Nanobody design against Hydra vulgaris TNF receptor-associated factor 6-A-like

The target is TNF receptor-associated factor 6-A-like from Hydra vulgaris, possibly a single domain of it: MESLDAEKFGGFDVHFLQELSDDHECPICKLALRKPILTKCGHRLCLSCSEEMRKRKNGVLVCPLDNTNLKPEQTFRDKAIERAVLQLKVKCNNFLKSCQWTGELKRIDV

The starting nanobody, numbered sequentially rather than by an antibody scheme, is: EVQLVESGGGLVQAGGSLRLSCVASGITSSLPLMAWYRQPPGNERDWVATIYDDFTIYADSVKGRFTVSRDNAKNTLYLQMNSLEPEDTATYYCWDTTRKIWGQGTLVTVSS

Predicted complex (target, then binder):
Amino acid sequence: MESLDAEKFGGFDVHFLQELSDDHECPICKLALRKPILTKCGHRLCLSCSEEMRKRKNGVLVCPLDNTNLKPEQTFRDKAIERAVLQLKVKCNNFLKSCQWTGELKRIDV
Amino acid sequence: EVQLVESGGGLVQAGGSLRLSCVASGITSSLPLMAWYRQPPGNERDWVATIYDDFTIYADSVKGRFTVSRDNAKNTLYLQMNSLEPEDTATYYCWDTTRKIWGQGTLVTVSS
């Protein structure tokens, strides 16, 4: 039993202890980059956001910031930014109030 | 030249609904990547929602209450706002991400 998980669309919607740098924010979903890709024109998107954009343009990604047409081989996973984002300090959401935990994003849910 | 004009703002009671419009003028092609932002009085502009072609993404604070849609024949983007709360009081802007154009804004005031 396997299914596609549509719930993983977009970036991390969490509260950061510091201002989120533009380098760590996806211009599509406006959330912290999840599985970031880097384009040849120097911009970053969440992988899931880039895949949705490609579906609408026959596999071509049109950069949202400068309109550069990008073939799949002109983008790659940005592991350095992925690690940087996962090391940012966050506090637990206050969905049910009163949580005081803070820590790195990669440790959320621990 | 492309201009974005928002409308539909006004005063509404908490729990009520409004629909905002953003009409693009001076454009001959689609508006593939658009967003709604809002600026509460005395605060920074916050992201509300993004639409690319026909898929949408929302800020957690508005999920389930706000819906973005559009009418390509009219070059118009919509924001349907339901279950409004006083914290939704803000000037709402549409944003063309690719052309980097803001609209002039429309004020929404939600009273208790």

All the structures and binding outcomes here are computed predictions, not measurements.

1. The variant with arginine in place of Asp53, in the binder's CDR2, is predicted to bind more weakly than the starting design. The mutation swaps a short acidic side chain for a long basic one. Neither sequence settles into a reliable position on the target, so there are no contacts to explain the difference. The starting design remains the running best.

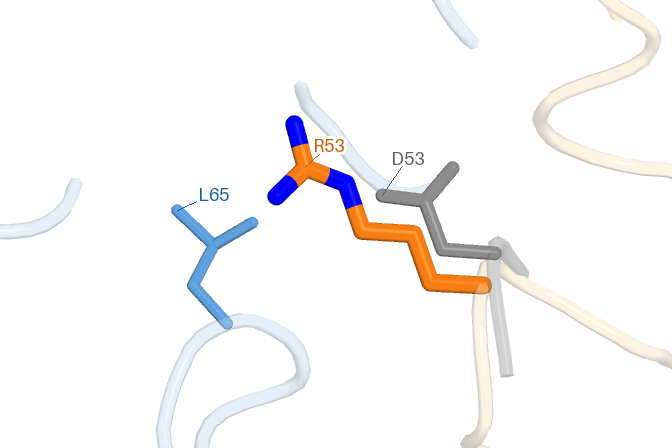
Arginine in place of Asp53 near target Leu65, with the old binder laid onto the new pose, the old side chain gray, the new one orange and target residues blue. Only one of the repeated predictions is pictured each time, with dashes for its possible hydrogen bonds; only those that persist from model to model count as bonds in the text.

2. With leucine in place of Phe55, also in CDR2, predicted recognition of the target is better. The binder now has a credible pose, in which Leu55 lies against the target's Phe9. A smaller, more flexible hydrophobic side chain may fit where the ring did not, though there is no dependable earlier pose for comparison. Leu55 is carried forward.

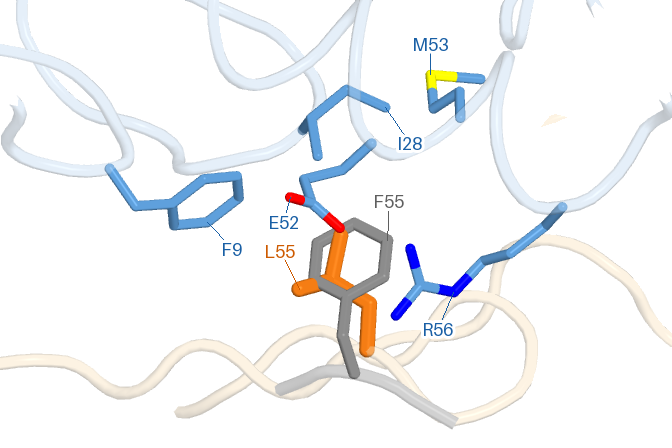
Leucine in place of Phe55, with target Phe9, Ile28, Glu52, Met53 and Arg56.

3. Putting isoleucine in place of Thr98, in CDR3, should make binding tighter. The threonine hydrogen-bonds to the backbone of target Pro64 and touches target Asn67, whereas the isoleucine packs against target Leu65. The whole pose shifts too. Binder Thr50 and Tyr52 gain contact with target Ile28, and Tyr52 also reaches Pro64, while binder Leu33 leaves Ile28, and binder Tyr52 and Asp53 leave target Arg56. The gain plausibly comes from this reseating on hydrophobic surface as well as from the new side chain itself. Ile98 joins the running best.

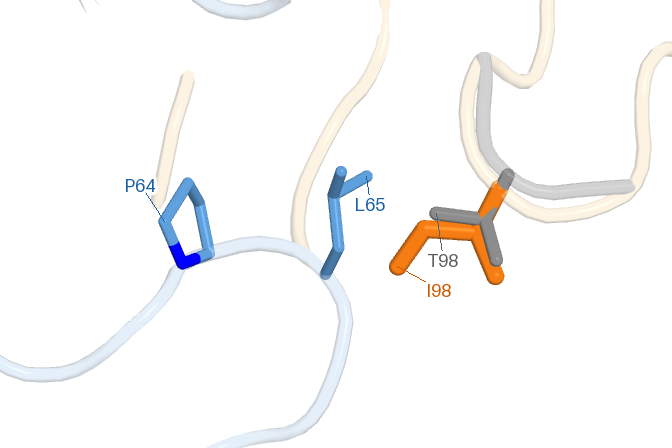
Isoleucine in place of Thr98, with target Pro64 and Leu65 and the old binder laid onto the new pose.

4. With aspartate in place of Thr97, in CDR3, the modelled interaction is essentially unaffected. The threonine only grazes target Pro27 and Lys30, and the aspartate forms a salt bridge with that lysine. An ion pair looks attractive, but it may only repay the cost of stripping water from both charges. The running best keeps Thr97.

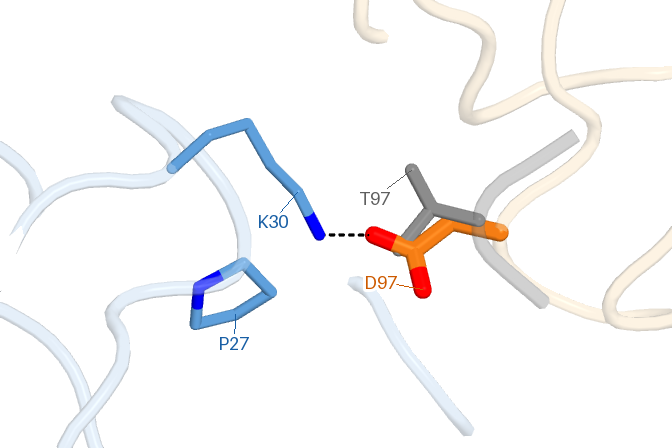
Aspartate in place of Thr97, with target Pro27 and Lys30.

5. The variant with phenylalanine in place of Tyr52, in CDR2, is predicted to be a weaker binder than the running best. The tyrosine rests on target Ile28, Met53 and Pro64. Phenylalanine keeps Met53 and Pro64 but loses Ile28, and binder Leu55 comes away from target Glu52. Only the hydroxyl has been removed, so I suspect it helps seat the ring and its loop, although no hydrogen bond is seen for it. Tyr52 stays.

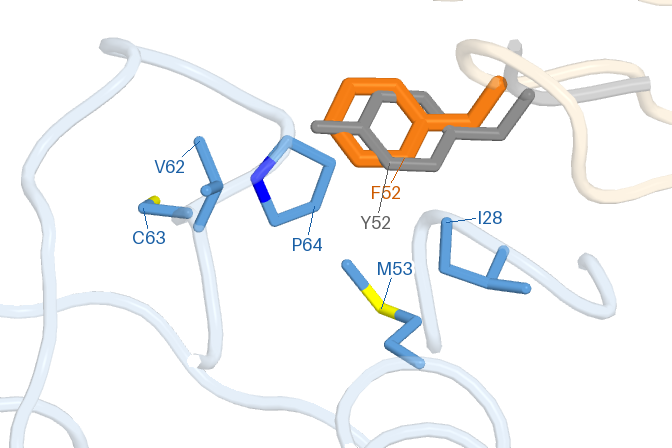
Phenylalanine in place of Tyr52, with target Ile28, Met53, Val62, Cys63 and Pro64.

6. With lysine in place of Tyr52 and leucine in place of Ile57, both in CDR2, predicted recognition is far poorer. In the running best, Tyr52 covers target Ile28, Met53 and Pro64, and Ile57 covers target Phe9, Ile28 and Cys29. The variant has no dependable pose. A charged amine is an unlikely match for the tyrosine's nonpolar site, but leucine also moves the branch point at position 57, and the two effects cannot be separated. Neither mutation is kept.

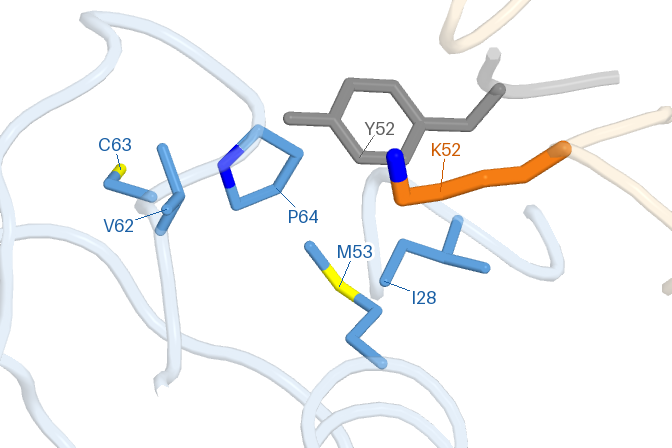
Lysine in place of Tyr52, with target Ile28, Met53, Val62, Cys63 and Pro64.

7. Introducing leucine in place of Thr50, in CDR2, should make binding much weaker. The threonine both packs against target Ile28 and hydrogen-bonds to its backbone, and with leucine the binder no longer docks convincingly. Leucine is larger and has no hydroxyl, so it probably crowds the site while leaving a backbone polar group without its partner. Thr50 is retained.

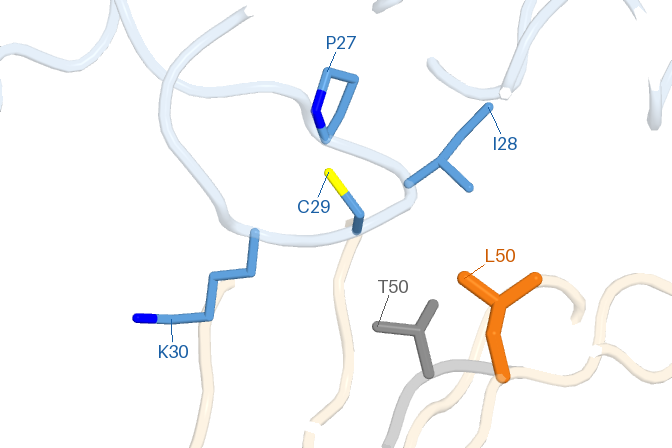
Leucine in place of Thr50, with target Pro27, Ile28, Cys29 and Lys30.

8. The predicted interaction suffers badly with phenylalanine in place of Leu33, in CDR1. The leucine sits against target Pro27 and Pro64, and no reliable pose survives the change. Prolines often welcome an aromatic neighbor, but here the space seems too confined for a broad, rigid ring. The running best is unchanged.

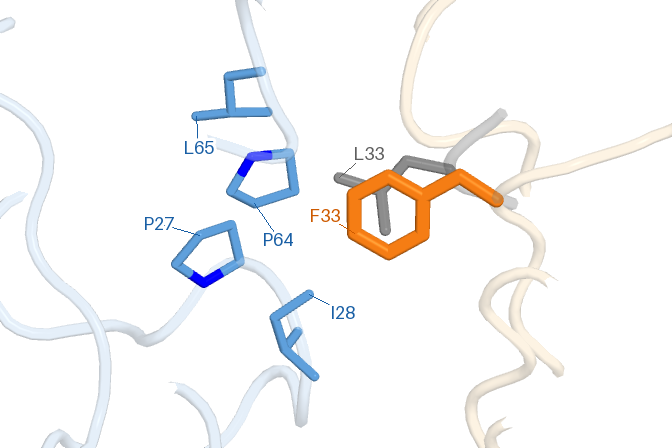
Phenylalanine in place of Leu33, with target Pro27, Ile28, Pro64 and Leu65.

9. The variant with isoleucine in place of Leu55 is predicted to be a far weaker binder. In the current pose, the binder's leucine lies against target Glu52 and Arg56, whose side chains offer nonpolar stems beneath their charged tips. With isoleucine, the binder's position becomes uncertain. The two residues are isomers, which points to shape: branching next to the backbone may disturb the CDR2 turn or spoil the fit. Leu55 stays.

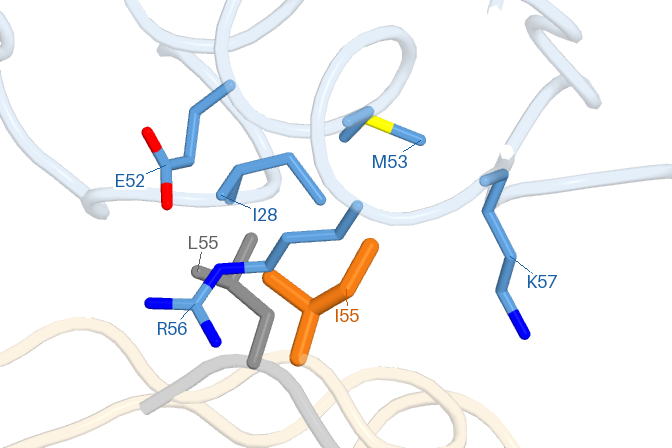
Isoleucine in place of Leu55, with target Ile28, Glu52, Met53, Arg56 and Lys57.

10. With arginine in place of Leu33, modelled recognition is far poorer. The leucine's packing on target Pro27 and Pro64 gives way to no well-defined complex. Arginine would bring both length and charge to a spot lined by proline rings. Taken with the phenylalanine result, this suggests a site suited to a compact aliphatic side chain, and Leu33 remains.

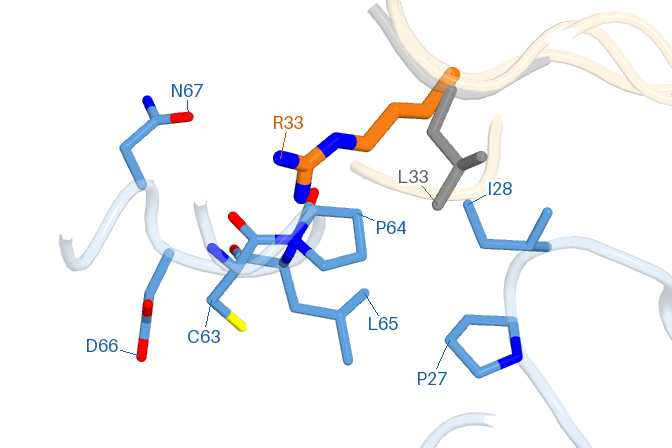
Arginine in place of Leu33, with the variant laid onto the earlier design's pose, beside target Pro27, Ile28 and Cys63 through Asn67.

11. Putting valine in place of Tyr52 should weaken binding. Valine touches the same target residues as the tyrosine, Ile28, Met53 and Pro64, and binder Asp53 even gains contact with target Lys57, so the identity of the contacts does not explain the loss. Since phenylalanine also falls short, the site may need the tyrosine's full reach, ring and hydroxyl together. The running best keeps Tyr52.

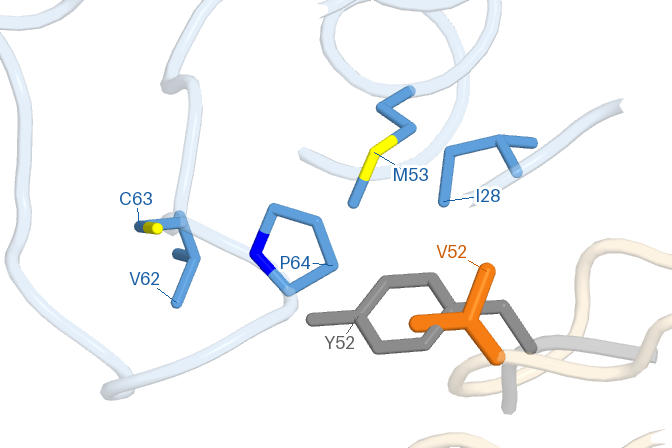
Valine in place of Tyr52, with target Ile28, Met53, Val62, Cys63 and Pro64.

12. With arginine in place of Pro32, in CDR1, and valine in place of Ile57, the predicted interaction benefits. The proline has no consistent contact with the target, whereas the arginine hydrogen-bonds to the backbone of target Pro64 and to target Asn67. It thus engages the residues that binder Thr98 met before its replacement. Valine, a carbon shorter than isoleucine but branched at the same point, keeps target Phe9 and Cys29 and gives up Ile28. The new hydrogen bonds are an appealing explanation, but neither mutation is tested alone, so the credit belongs to the pair. Both enter the running best.

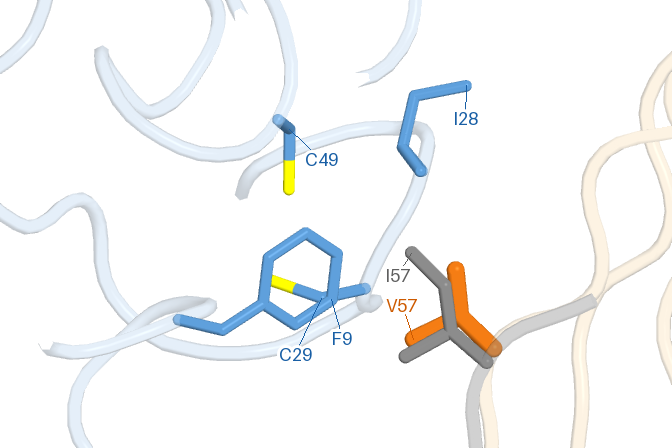
Valine in place of Ile57, with target Phe9, Ile28, Cys29 and Cys49.

13. The variant with isoleucine in place of Thr50 is predicted to bind far more weakly than the new running best. The threonine still packs on target Ile28 and bonds to its backbone, while the variant finds no convincing pose. Isoleucine preserves threonine's branching, yet fails as leucine does. Both add bulk and remove the hydroxyl, so the likely requirement is a small side chain that can hydrogen-bond. Thr50 stays.

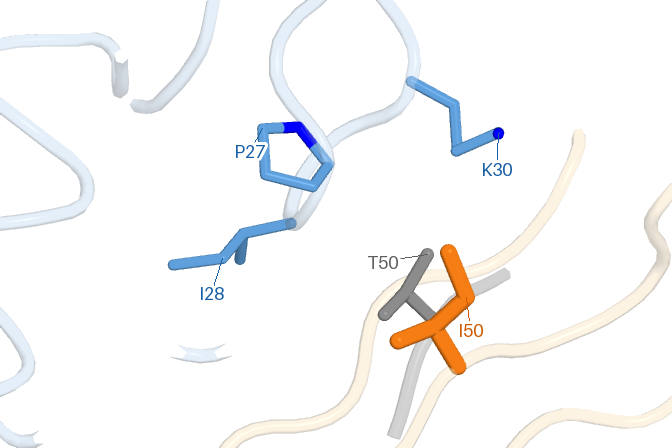
Isoleucine in place of Thr50, with target Pro27, Ile28 and Lys30.

14. With alanine in place of Val57, predicted recognition is much poorer. The valine packs on target Phe9 and Cys29, but the alanine loses both and touches target Leu4 instead. A lone methyl group is presumably too small to fill this hydrophobic patch, and the new contact does not appear to compensate. Val57 is retained.

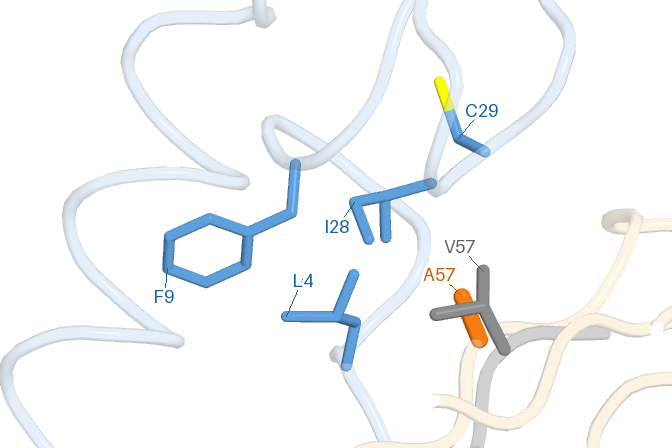
Alanine in place of Val57, with target Leu4, Phe9, Ile28 and Cys29.

15. Introducing glutamate in place of Leu55 should make binding much weaker. In the running best, the leucine now rests on target Arg56, so one might imagine an acid pairing with that arginine. Instead, the model cannot place the binder reliably. The position seems to depend on leucine's nonpolar shape, and the nearby target Glu52 may also repel a carboxylate. The mutation is dropped.

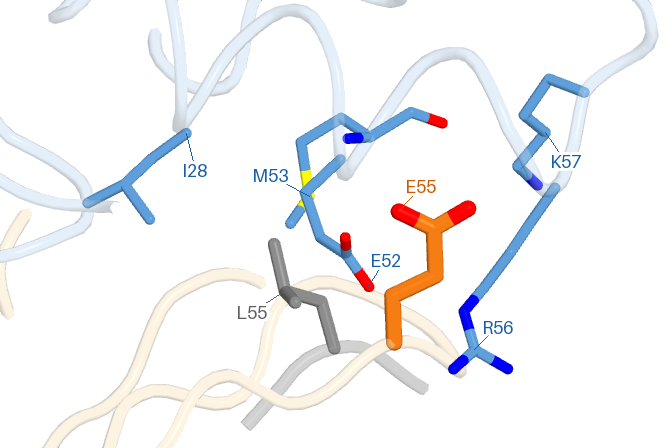
Glutamate in place of Leu55, with target Ile28, Glu52, Met53, Arg56 and Lys57.

16. The modelled interaction suffers severely with glycine in place of Val57. Nothing is left of the side chain that meets target Phe9 and Cys29, and the binder has no settled pose. This agrees with the alanine result in suggesting a need for hydrophobic bulk, and glycine may also loosen the binder's backbone. Val57 stays.

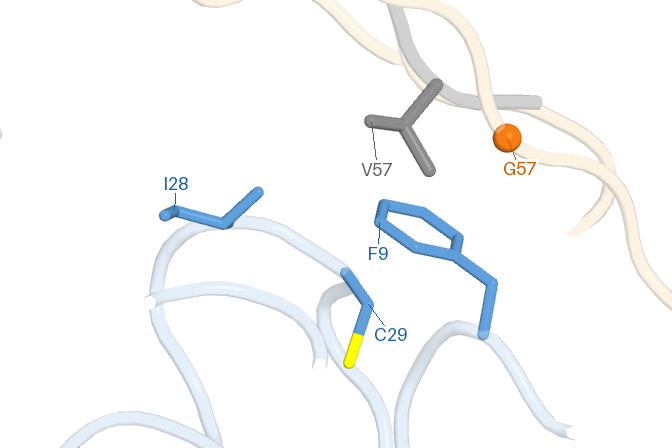
Glycine in place of Val57, with target Phe9, Ile28 and Cys29.

17. The variant with aspartate in place of Leu55 is predicted to be a far weaker binder. The leucine's contact with target Arg56 is lost, and no trustworthy pose emerges. Aspartate branches where leucine does but is charged, while isoleucine is nonpolar but branches elsewhere. Their shared failure suggests that both shape and hydrophobicity matter, and Leu55 is kept.

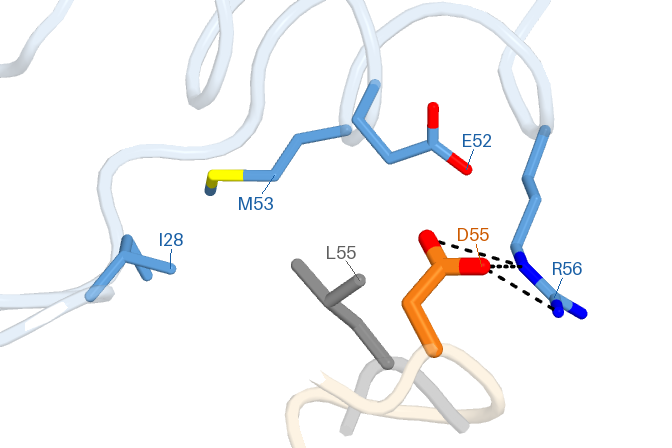
Aspartate in place of Leu55, with target Ile28, Glu52, Met53 and Arg56.

18. With arginine in place of Leu33, this time alongside Arg32 and Val57, predicted recognition is again far poorer. The leucine here packs on target Pro64, and the variant lacks a credible pose. The same result in both backgrounds suggests that the site itself disfavors a long, charged side chain, even though arginine is accommodated at the neighboring binder position. Leu33 remains.

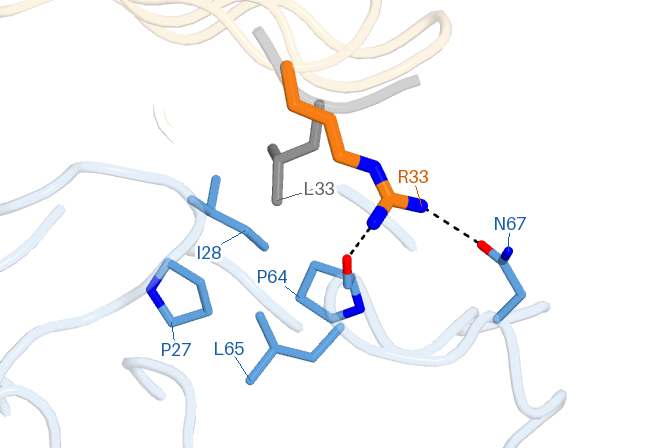
Arginine in place of Leu33, with target Pro27, Ile28, Pro64, Leu65 and Asn67.

The best design overall is the one from variant 12, with arginine in place of Pro32, leucine in place of Phe55, valine in place of Ile57 and isoleucine in place of Thr98. It is predicted to bind far better than the starting nanobody, although its modelled interface is only moderately certain.

Its sequence is: EVQLVESGGGLVQAGGSLRLSCVASGITSSLRLMAWYRQPPGNERDWVATIYDDLTVYADSVKGRFTVSRDNAKNTLYLQMNSLEPEDTATYYCWDTIRKIWGQGTLVTVSS

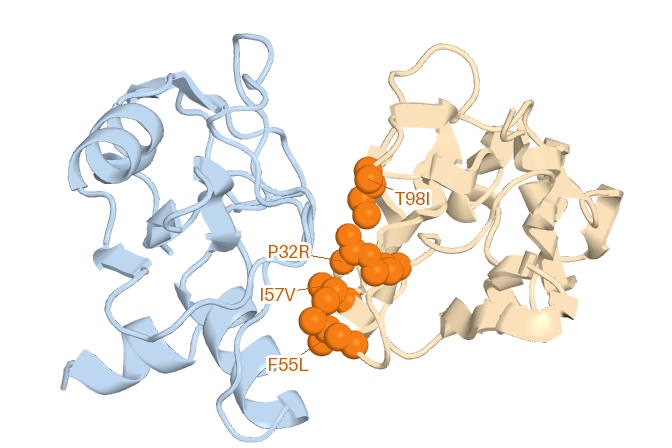
The whole final complex, with the target pale blue, the binder pale orange and the side chains that differ from the start as orange spheres.

For this target, the predictions favor closely fitted, mostly nonpolar packing on the loops around its Ile28 and Pro64. On the binder, that means tyrosine at 52 across target Ile28, Met53 and Pro64, leucine at 33 on Pro64, and isoleucine at 98 on Leu65. It also means leucine at 55 on target Arg56, and a branched hydrophobic residue at 57, valine or isoleucine, on Phe9 and Cys29.

The favored polar contacts include bonds to the target's backbone, from binder Thr50 to Ile28 and from binder Arg32 to Pro64. Arg32 also bonds to target Asn67, though its benefit is seen only together with Val57. In the final model, binder Asp53 forms a salt bridge with target Lys57, and binder Asp54 makes a backbone hydrogen bond with target Arg56. Framework Tyr37 and Trp47, whose importance is untested, pack on target Lys30, with Trp47 also covering Cys29 and Leu31.

The predictions argue against a ring or a long charged side chain at binder position 33, larger hydrophobic residues at 50, phenylalanine or valine at 52, acids or isoleucine at 55, and anything smaller than valine at 57. A salt bridge from position 97 brings no predicted gain, so the models favor a good fit over simply matching the target's charges.